Designing a minibinder for a Methanosarcinales mobile element protein

Target sequence: MLNLIEYMESQIKEVETRILAAWETLKDKHYLQTIPRISDLMAAMIWAELGDVENFQHPDQIVAFAGYDPKVKKSGNKEVISGPNKRGSRLLRWVLGRAVVQAKMHNPVIKQYFMKKISEGKHYNTALCAAAKKMIRIIWSVEKNKKPFQVPT

Starting binder: KKKKKKKKKRKKIKEAKELMNEIADEVNAVLENIDENGGDDDKAKKLKSKIEEYFFKLYPKFKIYIRLLAFL

This is the structural model for those sequences.
């Protein structure tokens, strides 16, 4: 058990070095890392979970894939969606959640949107979820349009 | 030299996939063992949480690495 944790820690450090080296060759074709509070490593992680945004027809499909919009779903199609992507979908939600915690304080667009939800009386976790959905739409926009993130004036 | 370089890259991808599967299997086995032996006490909860934390740091990085190797 202790050996497993130590071994995983060693492998994490080794693979992070290799990922960042490889990401340097790819990041000029991507715009995720231009979003405030998305690091190069986080951008690589999001890309690995999503792949090419062209594989999705609408950003709402990414929202559903990450598990932020599972309201009235009867789960009739869960086998098609959840079978091959169970860990991937949960991991994308985790990555986005960590990014949103920082972005709600320091990203102008996400902060404004989060604060709007709070002022409307939304519970904290509901406002976080809304902010995560907003961040997904920003990710879609920068990658689909091949443009760096720009703060609205 | 080209063929040797491609074979070396394929070997790296295979090795990374096998290692990740091996770690995932061991993580699942350890988590199940913790659950069987009293998974609700504080020590067991902290240990499970730490194992899960390291695995979720590691798994996506292997996936990224494999994808980057295949792309390059």
């Amino acid at each position: 058990m202790l050996n497993l944790i130590e071994y995983m820690e060693s492998q994490i450090k080794e693979v992070e070095t290799r990922i960042l080296a490889a990401w340097e060759t790819l990041k000029d074709k991507h715009y995720l890392q231009t979003i405030p509070r998305i690091s190069d490593l986080m951008a690589a992680m999001i890309w690995a979970e999503l792949g090419d945004v062209e594989n999705f027809q609408h950003p709402d499909q990414i929202v559903a894939f990450a598990g932020y919009d599972p309201k009235v779903k009867k789960s009739g199609n869960k086998e098609v969606i959840s079978g091959p992507n169970k860990r991937g979908s949960r991991l994308l939600r985790w990555v986005l959640g960590r990014a949103v915690v920082q972005a709600k304080m320091h990203n102008p667009v996400i902060k404004q949107y989060f604060m709007k939800k709070i002022s409307e009386g939304k519970h904290y976790n509901t406002a976080l979820c809304a902010a995560a959905k907003k961040m997904i739409r920003i990710i879609w926009s920068v990658e689909k349009n091949k443009k760096p993130f720009q703060v609205p004036t | 030299k080209k063929k040797k370089k491609k074979k070396k890259k394929r070997k790296k991808i295979k090795e990374a996939k096998e290692l990740m599967n091996e770690i995932a299997d061991e993580v699942n086995a350890v988590l199940e063992n913790i659950d069987e032996n009293g998974g609700d006490d504080d020590k067991a909860k902290k240990l499970k949480s730490k194992i899960e934390e390291y695995f979720f740091k590691l798994y996506p990085k292997f996936k990224i690495y494999i994808r980057l190797l295949a792309f390059l």

Nothing here was tested at the bench: every structure and every change in binding is a model's prediction.

Q: The first step swaps Lys61 to Leu in the binder's second helix. The lysine touches the target's Val15, Glu16 and Ile19, forming a salt bridge with Glu16. Is the variant worth pursuing?

A: Yes, it is predicted to bind far better and becomes the parent, the design that later swaps build on. Leucine keeps those neighbors and adds the target's Ile12. This largely greasy patch probably rewards nonpolar packing more than a salt bridge.

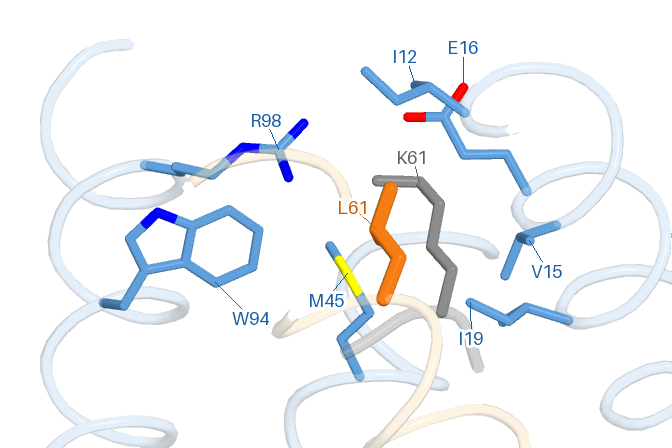
Lys61 to Leu near the target's Ile12, Val15, Glu16 and Ile19, with the old side chain gray, the new orange and target residues blue. In every panel, a dashed line is a polar contact in that particular model; the discussion ignores those that don't recur across predictions.

Q: Next is Leu61 to Gln, at that same patch. Is the predicted effect on affinity positive, negative or null?

A: Strongly negative, and no reliable complex emerges. A polar amide likely sits poorly among nonpolar side chains, without lysine's compensating salt bridge.

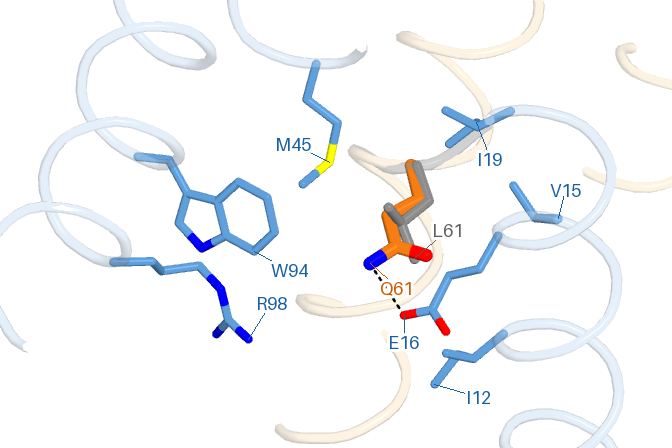
Leu61 to Gln near the target's Ile12, Val15 and Ile19.

Q: Binder Phe56 grazes the target's Trp94, while Ile64 rests against its Ile19 and Met45. Can Phe56 to Leu with Ile64 to Leu out-bind the parent?

A: No, it falls far short in the prediction, with no trustworthy placement. Both swaps stay nonpolar, so shape may be the trouble.

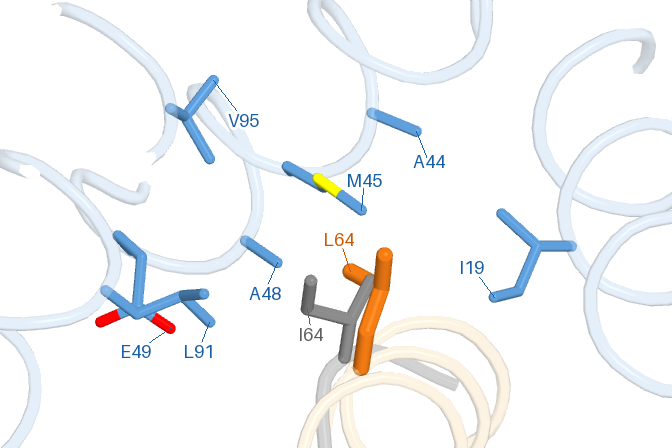
Ile64 to Leu near the target's Ile19, Met45 and Ala48.

Q: This step combines Val30 to Leu, Phe56 to Ile and Ile64 to Leu. Val30, in the binder's first helix, touches the target's Met1 and Leu4. Is this worth pursuing?

A: No, computed binding is much worse and the docking is uncertain. Like the previous variant, it loses Phe56 and gains Leu64, so either could be responsible.

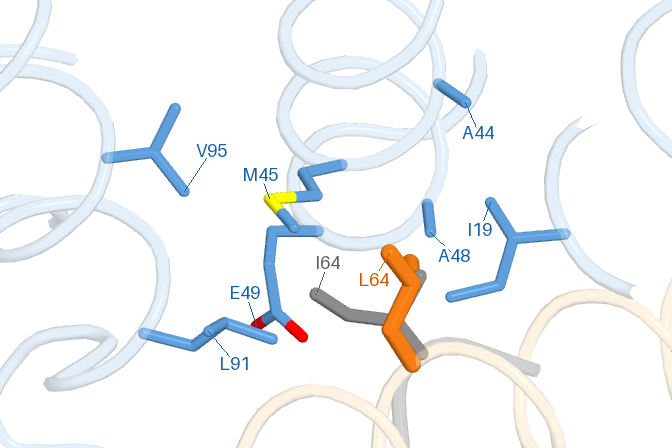
Ile64 to Leu beside the target's Met45, Ala48 and Leu91.

Q: Binder Ile23 meets the target's Tyr7 and Met8, Leu61 occupies its greasy patch, and Phe62 touches target Val15. How do Ile23 to His, Leu61 to Trp and Phe62 to Ile affect predicted affinity?

A: Very negatively, leaving no dependable pose. Tryptophan may be too bulky or histidine too polar; this step cannot separate the causes.

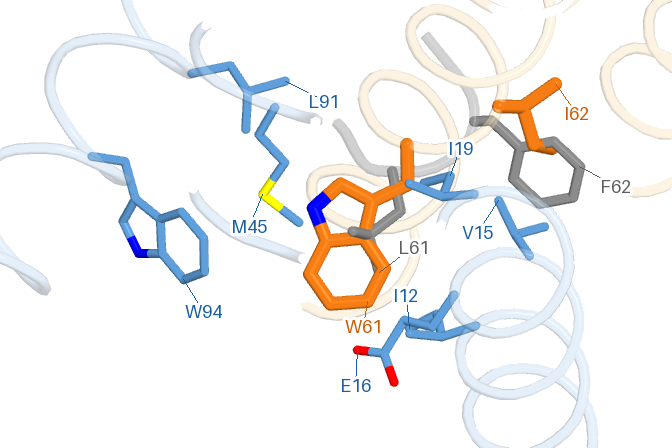
Leu61 to Trp and Phe62 to Ile near the target's Ile12, Val15 and Ile19.

Q: Binder Pro60 touches the target's Leu91 and Trp94, Tyr65 its Arg18 and Ile19, and Phe71 its Trp47. Can Pro60 to Phe, Tyr65 to Glu and Phe71 to Arg beat the parent?

A: Yes, by the model's estimate, and all three carry forward. Phe60 keeps proline's partners, Glu65 forms a salt bridge with target Arg18, and Arg71 hydrogen-bonds to the backbone of target Ala48 and Glu49. The polar pairings plausibly help, as might removing a helix-straining proline.

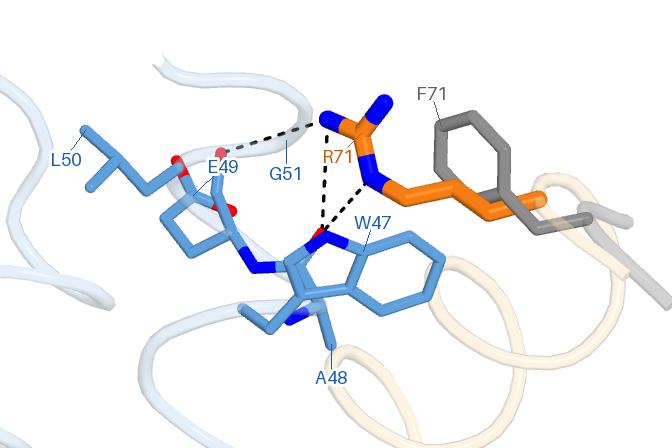
Phe71 to Arg near the target's Trp47, Ala48, Glu49 and Gly51.

Q: Binder Arg67 lies against the target's Ala48 and forms a salt bridge with its Glu49. Is Arg67 to Tyr worth pursuing?

A: No, predicted binding weakens. Tyrosine still touches Ala48, but the bridge goes, and binder Arg71 loses its backbone hydrogen bonds. That knock-on loss may be part of the cost.

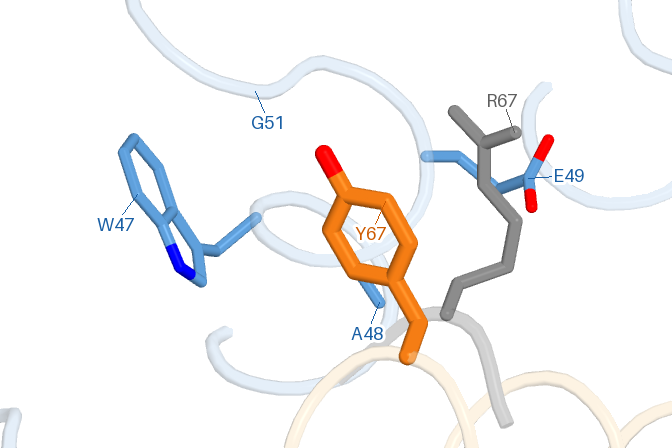
Arg67 to Tyr near the target's Ala48 and Glu49.

Q: Glu15, in the binder's first helix, has no lasting contact with the target. Is the modelled effect of Glu15 to Arg positive, negative or null?

A: Essentially null, so the parent stays. Arginine also finds no steady partner, which probably explains why reversing the charge matters little.

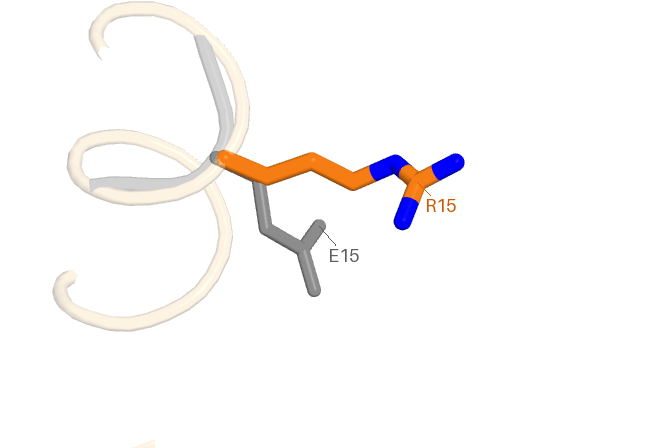
Glu15 to Arg, with no target residue close enough to draw.

Q: Binder Leu61 and Ile64 cover target residues including Val15 and Met45, Glu65 pairs with target Arg18, and Arg71 bonds to the target's backbone. Can Leu61 to Val, Ile64 to Val, Glu65 to Asp and Arg71 to Glu out-bind the parent?

A: No, it is predicted to fall far short, without a credible binding position. Shorter side chains may miss their partners, and glutamate cannot donate arginine's hydrogen bonds.

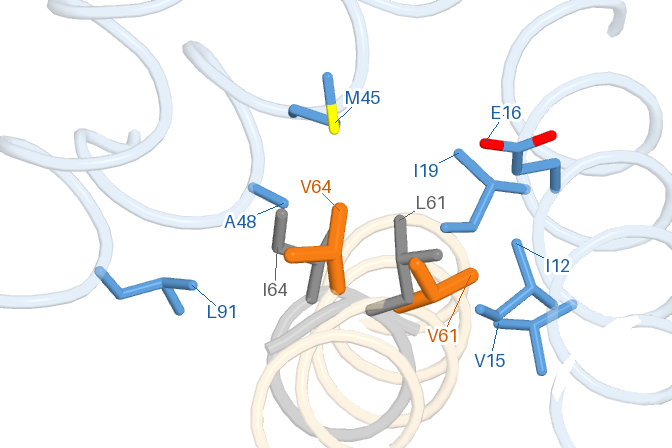
Leu61 to Val and Ile64 to Val, laid onto the parent's pose near the target's Val15, Ile19 and Met45.

Q: Binder Tyr54 touches the target's Ile5, Met8 and Glu9, hydrogen-bonding to the last; Ile64 touches its Ile19, Met45 and Leu91. Is Tyr54 to Lys with Ile64 to Ala worth pursuing?

A: Yes, predicted binding improves, making this the parent. Lys54 forms a salt bridge with Glu9, and Ala64 still reaches Met45 and Leu91. Binder Lys57 also pairs with target Glu16. Better charge matching may help, or a small residue at 64 may let the helix settle.

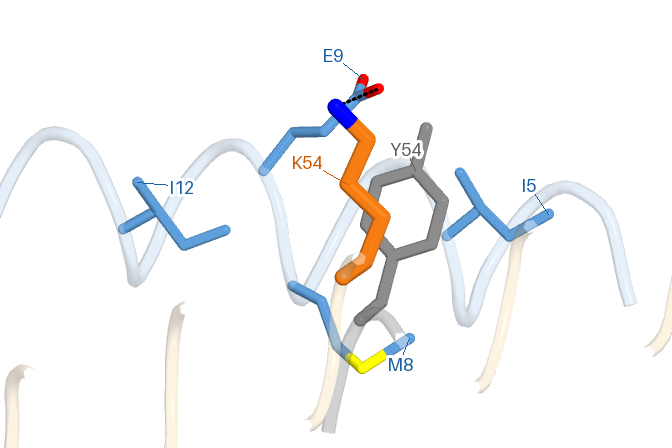
Tyr54 to Lys near the target's Ile5, Met8 and Glu9.

Q: Binder Leu19 brushes the target's Tyr7 and Gln11, Glu26 touches its Leu4, Glu52 has no steady partner, and Arg71 holds the target's backbone. What is the computed effect of Leu19 to Tyr, Glu26 to Asp, Glu52 to Lys and Arg71 to Gln?

A: Negative. Tyr19 hydrogen-bonds to Tyr7 and Gln11, but Asp26 scarcely reaches Leu4 and Gln71 loses the bond to target Glu49. These losses seem to outweigh the gain.

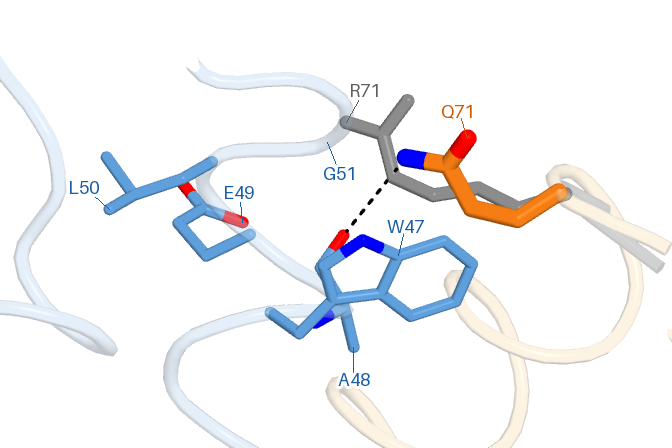
Arg71 to Gln near the target's Trp47, Ala48 and Glu49.

Q: Binder Lys54 and Glu65 pair with the target's Glu9 and Arg18, Tyr59 touches its Gly83 and Pro84, and Ala64 its Met45 and Leu91. Can Lys54 to Val, Tyr59 to Met, Ala64 to Leu and Glu65 to Val beat the parent?

A: No, the model puts it far behind and cannot place it reliably. Valines cannot form those salt bridges, and Leu64 is again a suspect, though never tried alone.

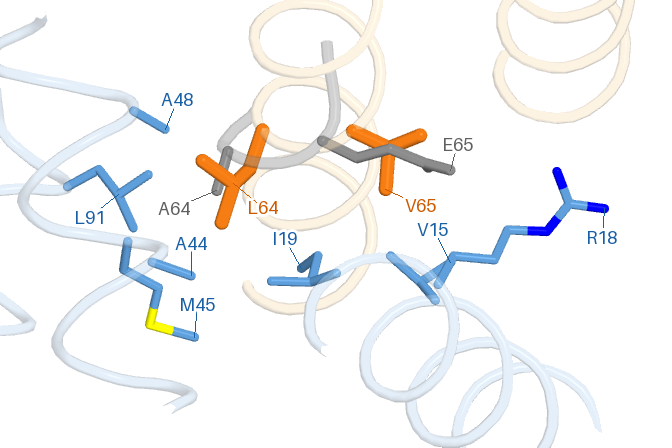
Ala64 to Leu and Glu65 to Val near the target's Arg18, Ile19 and Met45.

Q: Ile34 and Leu47, one on each binder helix, both touch the target's Met1. Is Ile34 to Glu with Leu47 to Met worth pursuing?

A: No, binding is expected to weaken. Glu34 hardly meets Met1, and Met47 shifts to target Ile5. Uncovering the nonpolar Met1 is a likely cost.

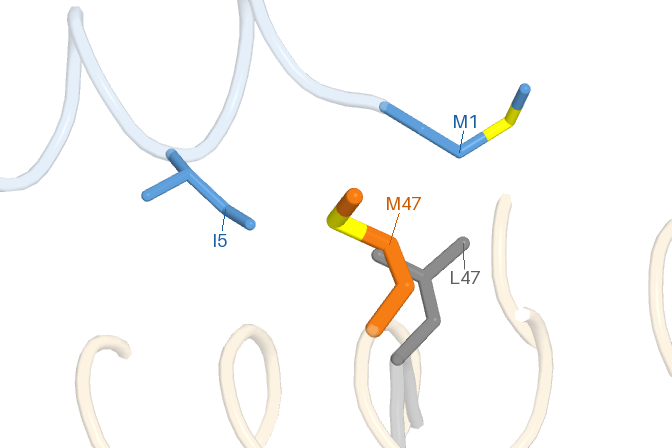
Leu47 to Met near the target's Met1 and Ile5.

Q: Binder Val27 touches the target's Leu4 and Met8, while Leu61 now reaches its Ile12, Val15, Glu16, Ile19, Leu41 and Met45. Which way do Val27 to Ala and Leu61 to Ile move predicted affinity?

A: Downward. Ala27 only skims Leu4, and Ile61 loses Glu16, Ile19 and Leu41. Both probably fill their spaces less well, alanine through size and isoleucine through its earlier branching.

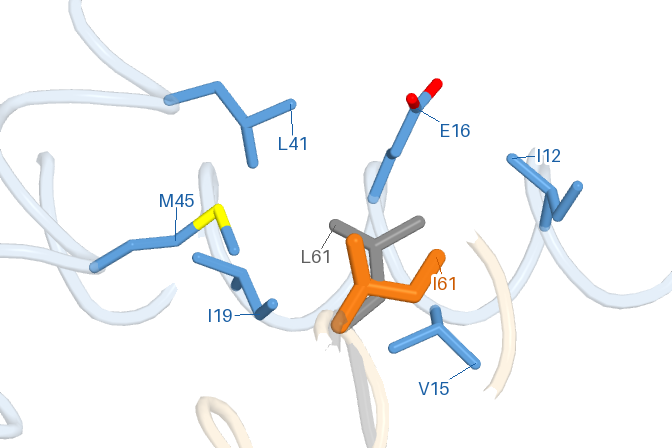
Leu61 to Ile near the target's Ile12, Val15, Ile19 and Leu41.

Q: Binder Phe55 touches the target's Met8 and Ile81, and Arg67 pairs with its Glu49. Can Phe55 to Asn with Arg67 to Asn out-bind the parent?

A: No, the prediction is roughly a tie, and the parent stays. Asn55 makes only faint contact with Met8, while Asn67 hydrogen-bonds to Glu49. Neither the ring nor the salt bridge appears essential.

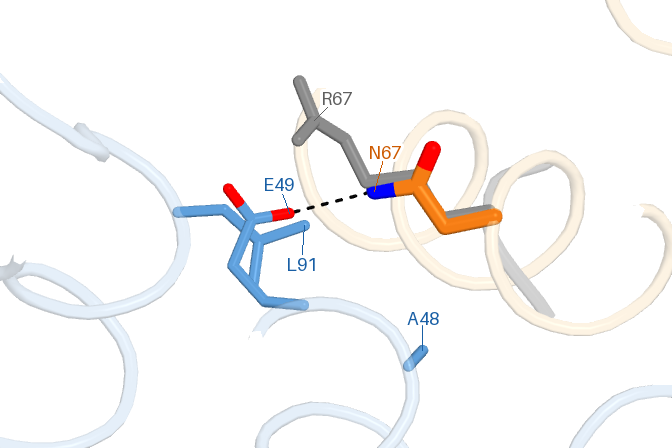
Arg67 to Asn near the target's Ala48, Glu49 and Leu91.

Q: Binder Leu19 brushes the target's Tyr7 and Gln11, Lys50 touches its Ile5, and Arg67 pairs with its Glu49. Are Leu19 to Thr, Lys50 to Arg and Arg67 to Tyr worth pursuing?

A: Not for binding, which is predicted to stay about level. Thr19 and Arg50 keep the old contacts, and Tyr67 lies against target Ala48, Glu49 and Leu91. Binder Arg71 keeps its backbone bonds this time, perhaps explaining why tyrosine is now tolerated.

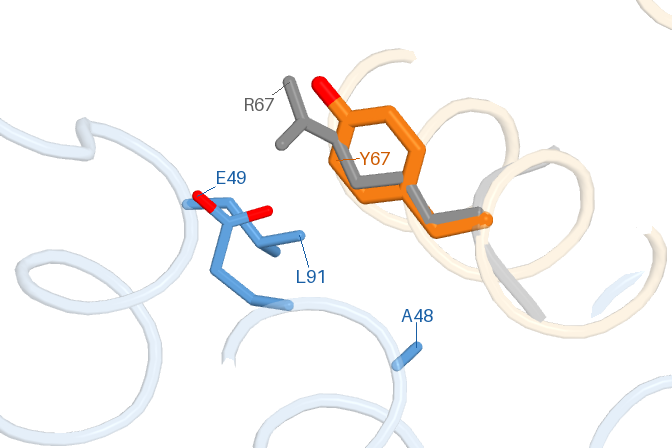
Arg67 to Tyr beside the target's Ala48, Glu49 and Leu91.

Q: Binder Lys9 has no steady partner, Glu26 touches the target's Leu4, and Phe60 its Arg90, Leu91 and Trp94. Lys57 touches target Ile12 and Trp94 and pairs with Glu16, but sits near the like-charged Arg98. What is the predicted effect of Lys9 to Asn, Glu26 to Met, Lys57 to His and Phe60 to Leu?

A: Positive, and all four are kept. Met26 adds target Tyr7, Leu60 retains the same partners, and His57 sheds both the salt bridge and the repulsion. Binder Phe56 now rests on target Arg90 and Trp94. Added packing and reduced repulsion may both contribute.

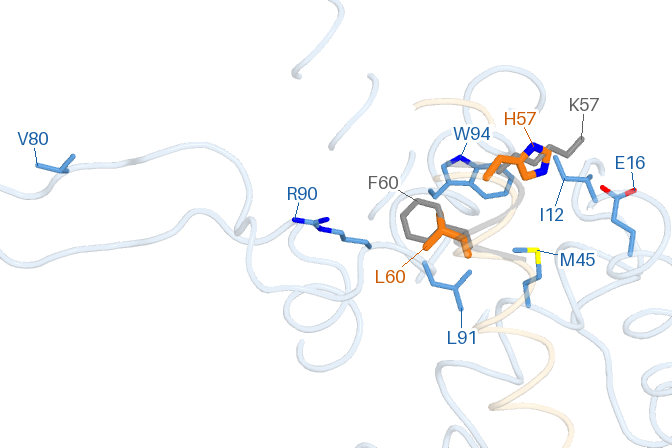
Phe60 to Leu and Lys57 to His near the target's Ile12, Glu16, Leu91 and Trp94.

That variant is the best overall, predicted to bind far better than the start: KKKKKKKKNRKKIKEAKELMNEIADMVNAVLENIDENGGDDDKAKKLKSKIEEKFFHLYLLFKAEIRLLARL

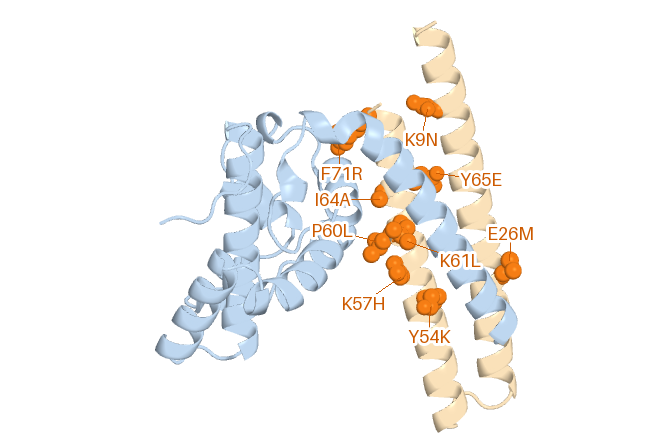
The final complex, target pale blue and binder pale orange, with side chains changed from the start as orange spheres.

Q: What does this target want from a binder?

A: The predictions favor a nonpolar core edged with matched polar groups. The clearest preference is leucine at binder position 61, against the target's Ile12, Val15 and Ile19. Nonpolar binder residues at 23, 26, 27, 30, 34 and 47 cover the target's Met1, Leu4, Tyr7 and Met8, while Phe56 and Leu60 cover its Trp94 and Leu58 and Leu68 extend the core.

Alanine suits binder position 64. At the edges, the favored designs pair binder Lys54 with target Glu9, Glu65 with target Arg18, and Arg71 with the backbone of target Ala48 and Glu49, though each arrived alongside other swaps. Binder position 15 looks permissive, and 67 partly so.

The predictions argue against polar residues at binder position 61 and, less firmly, against other shapes there, leucine at 64, shortening Arg71, or thinning the cover over the target's Met1 and Leu4.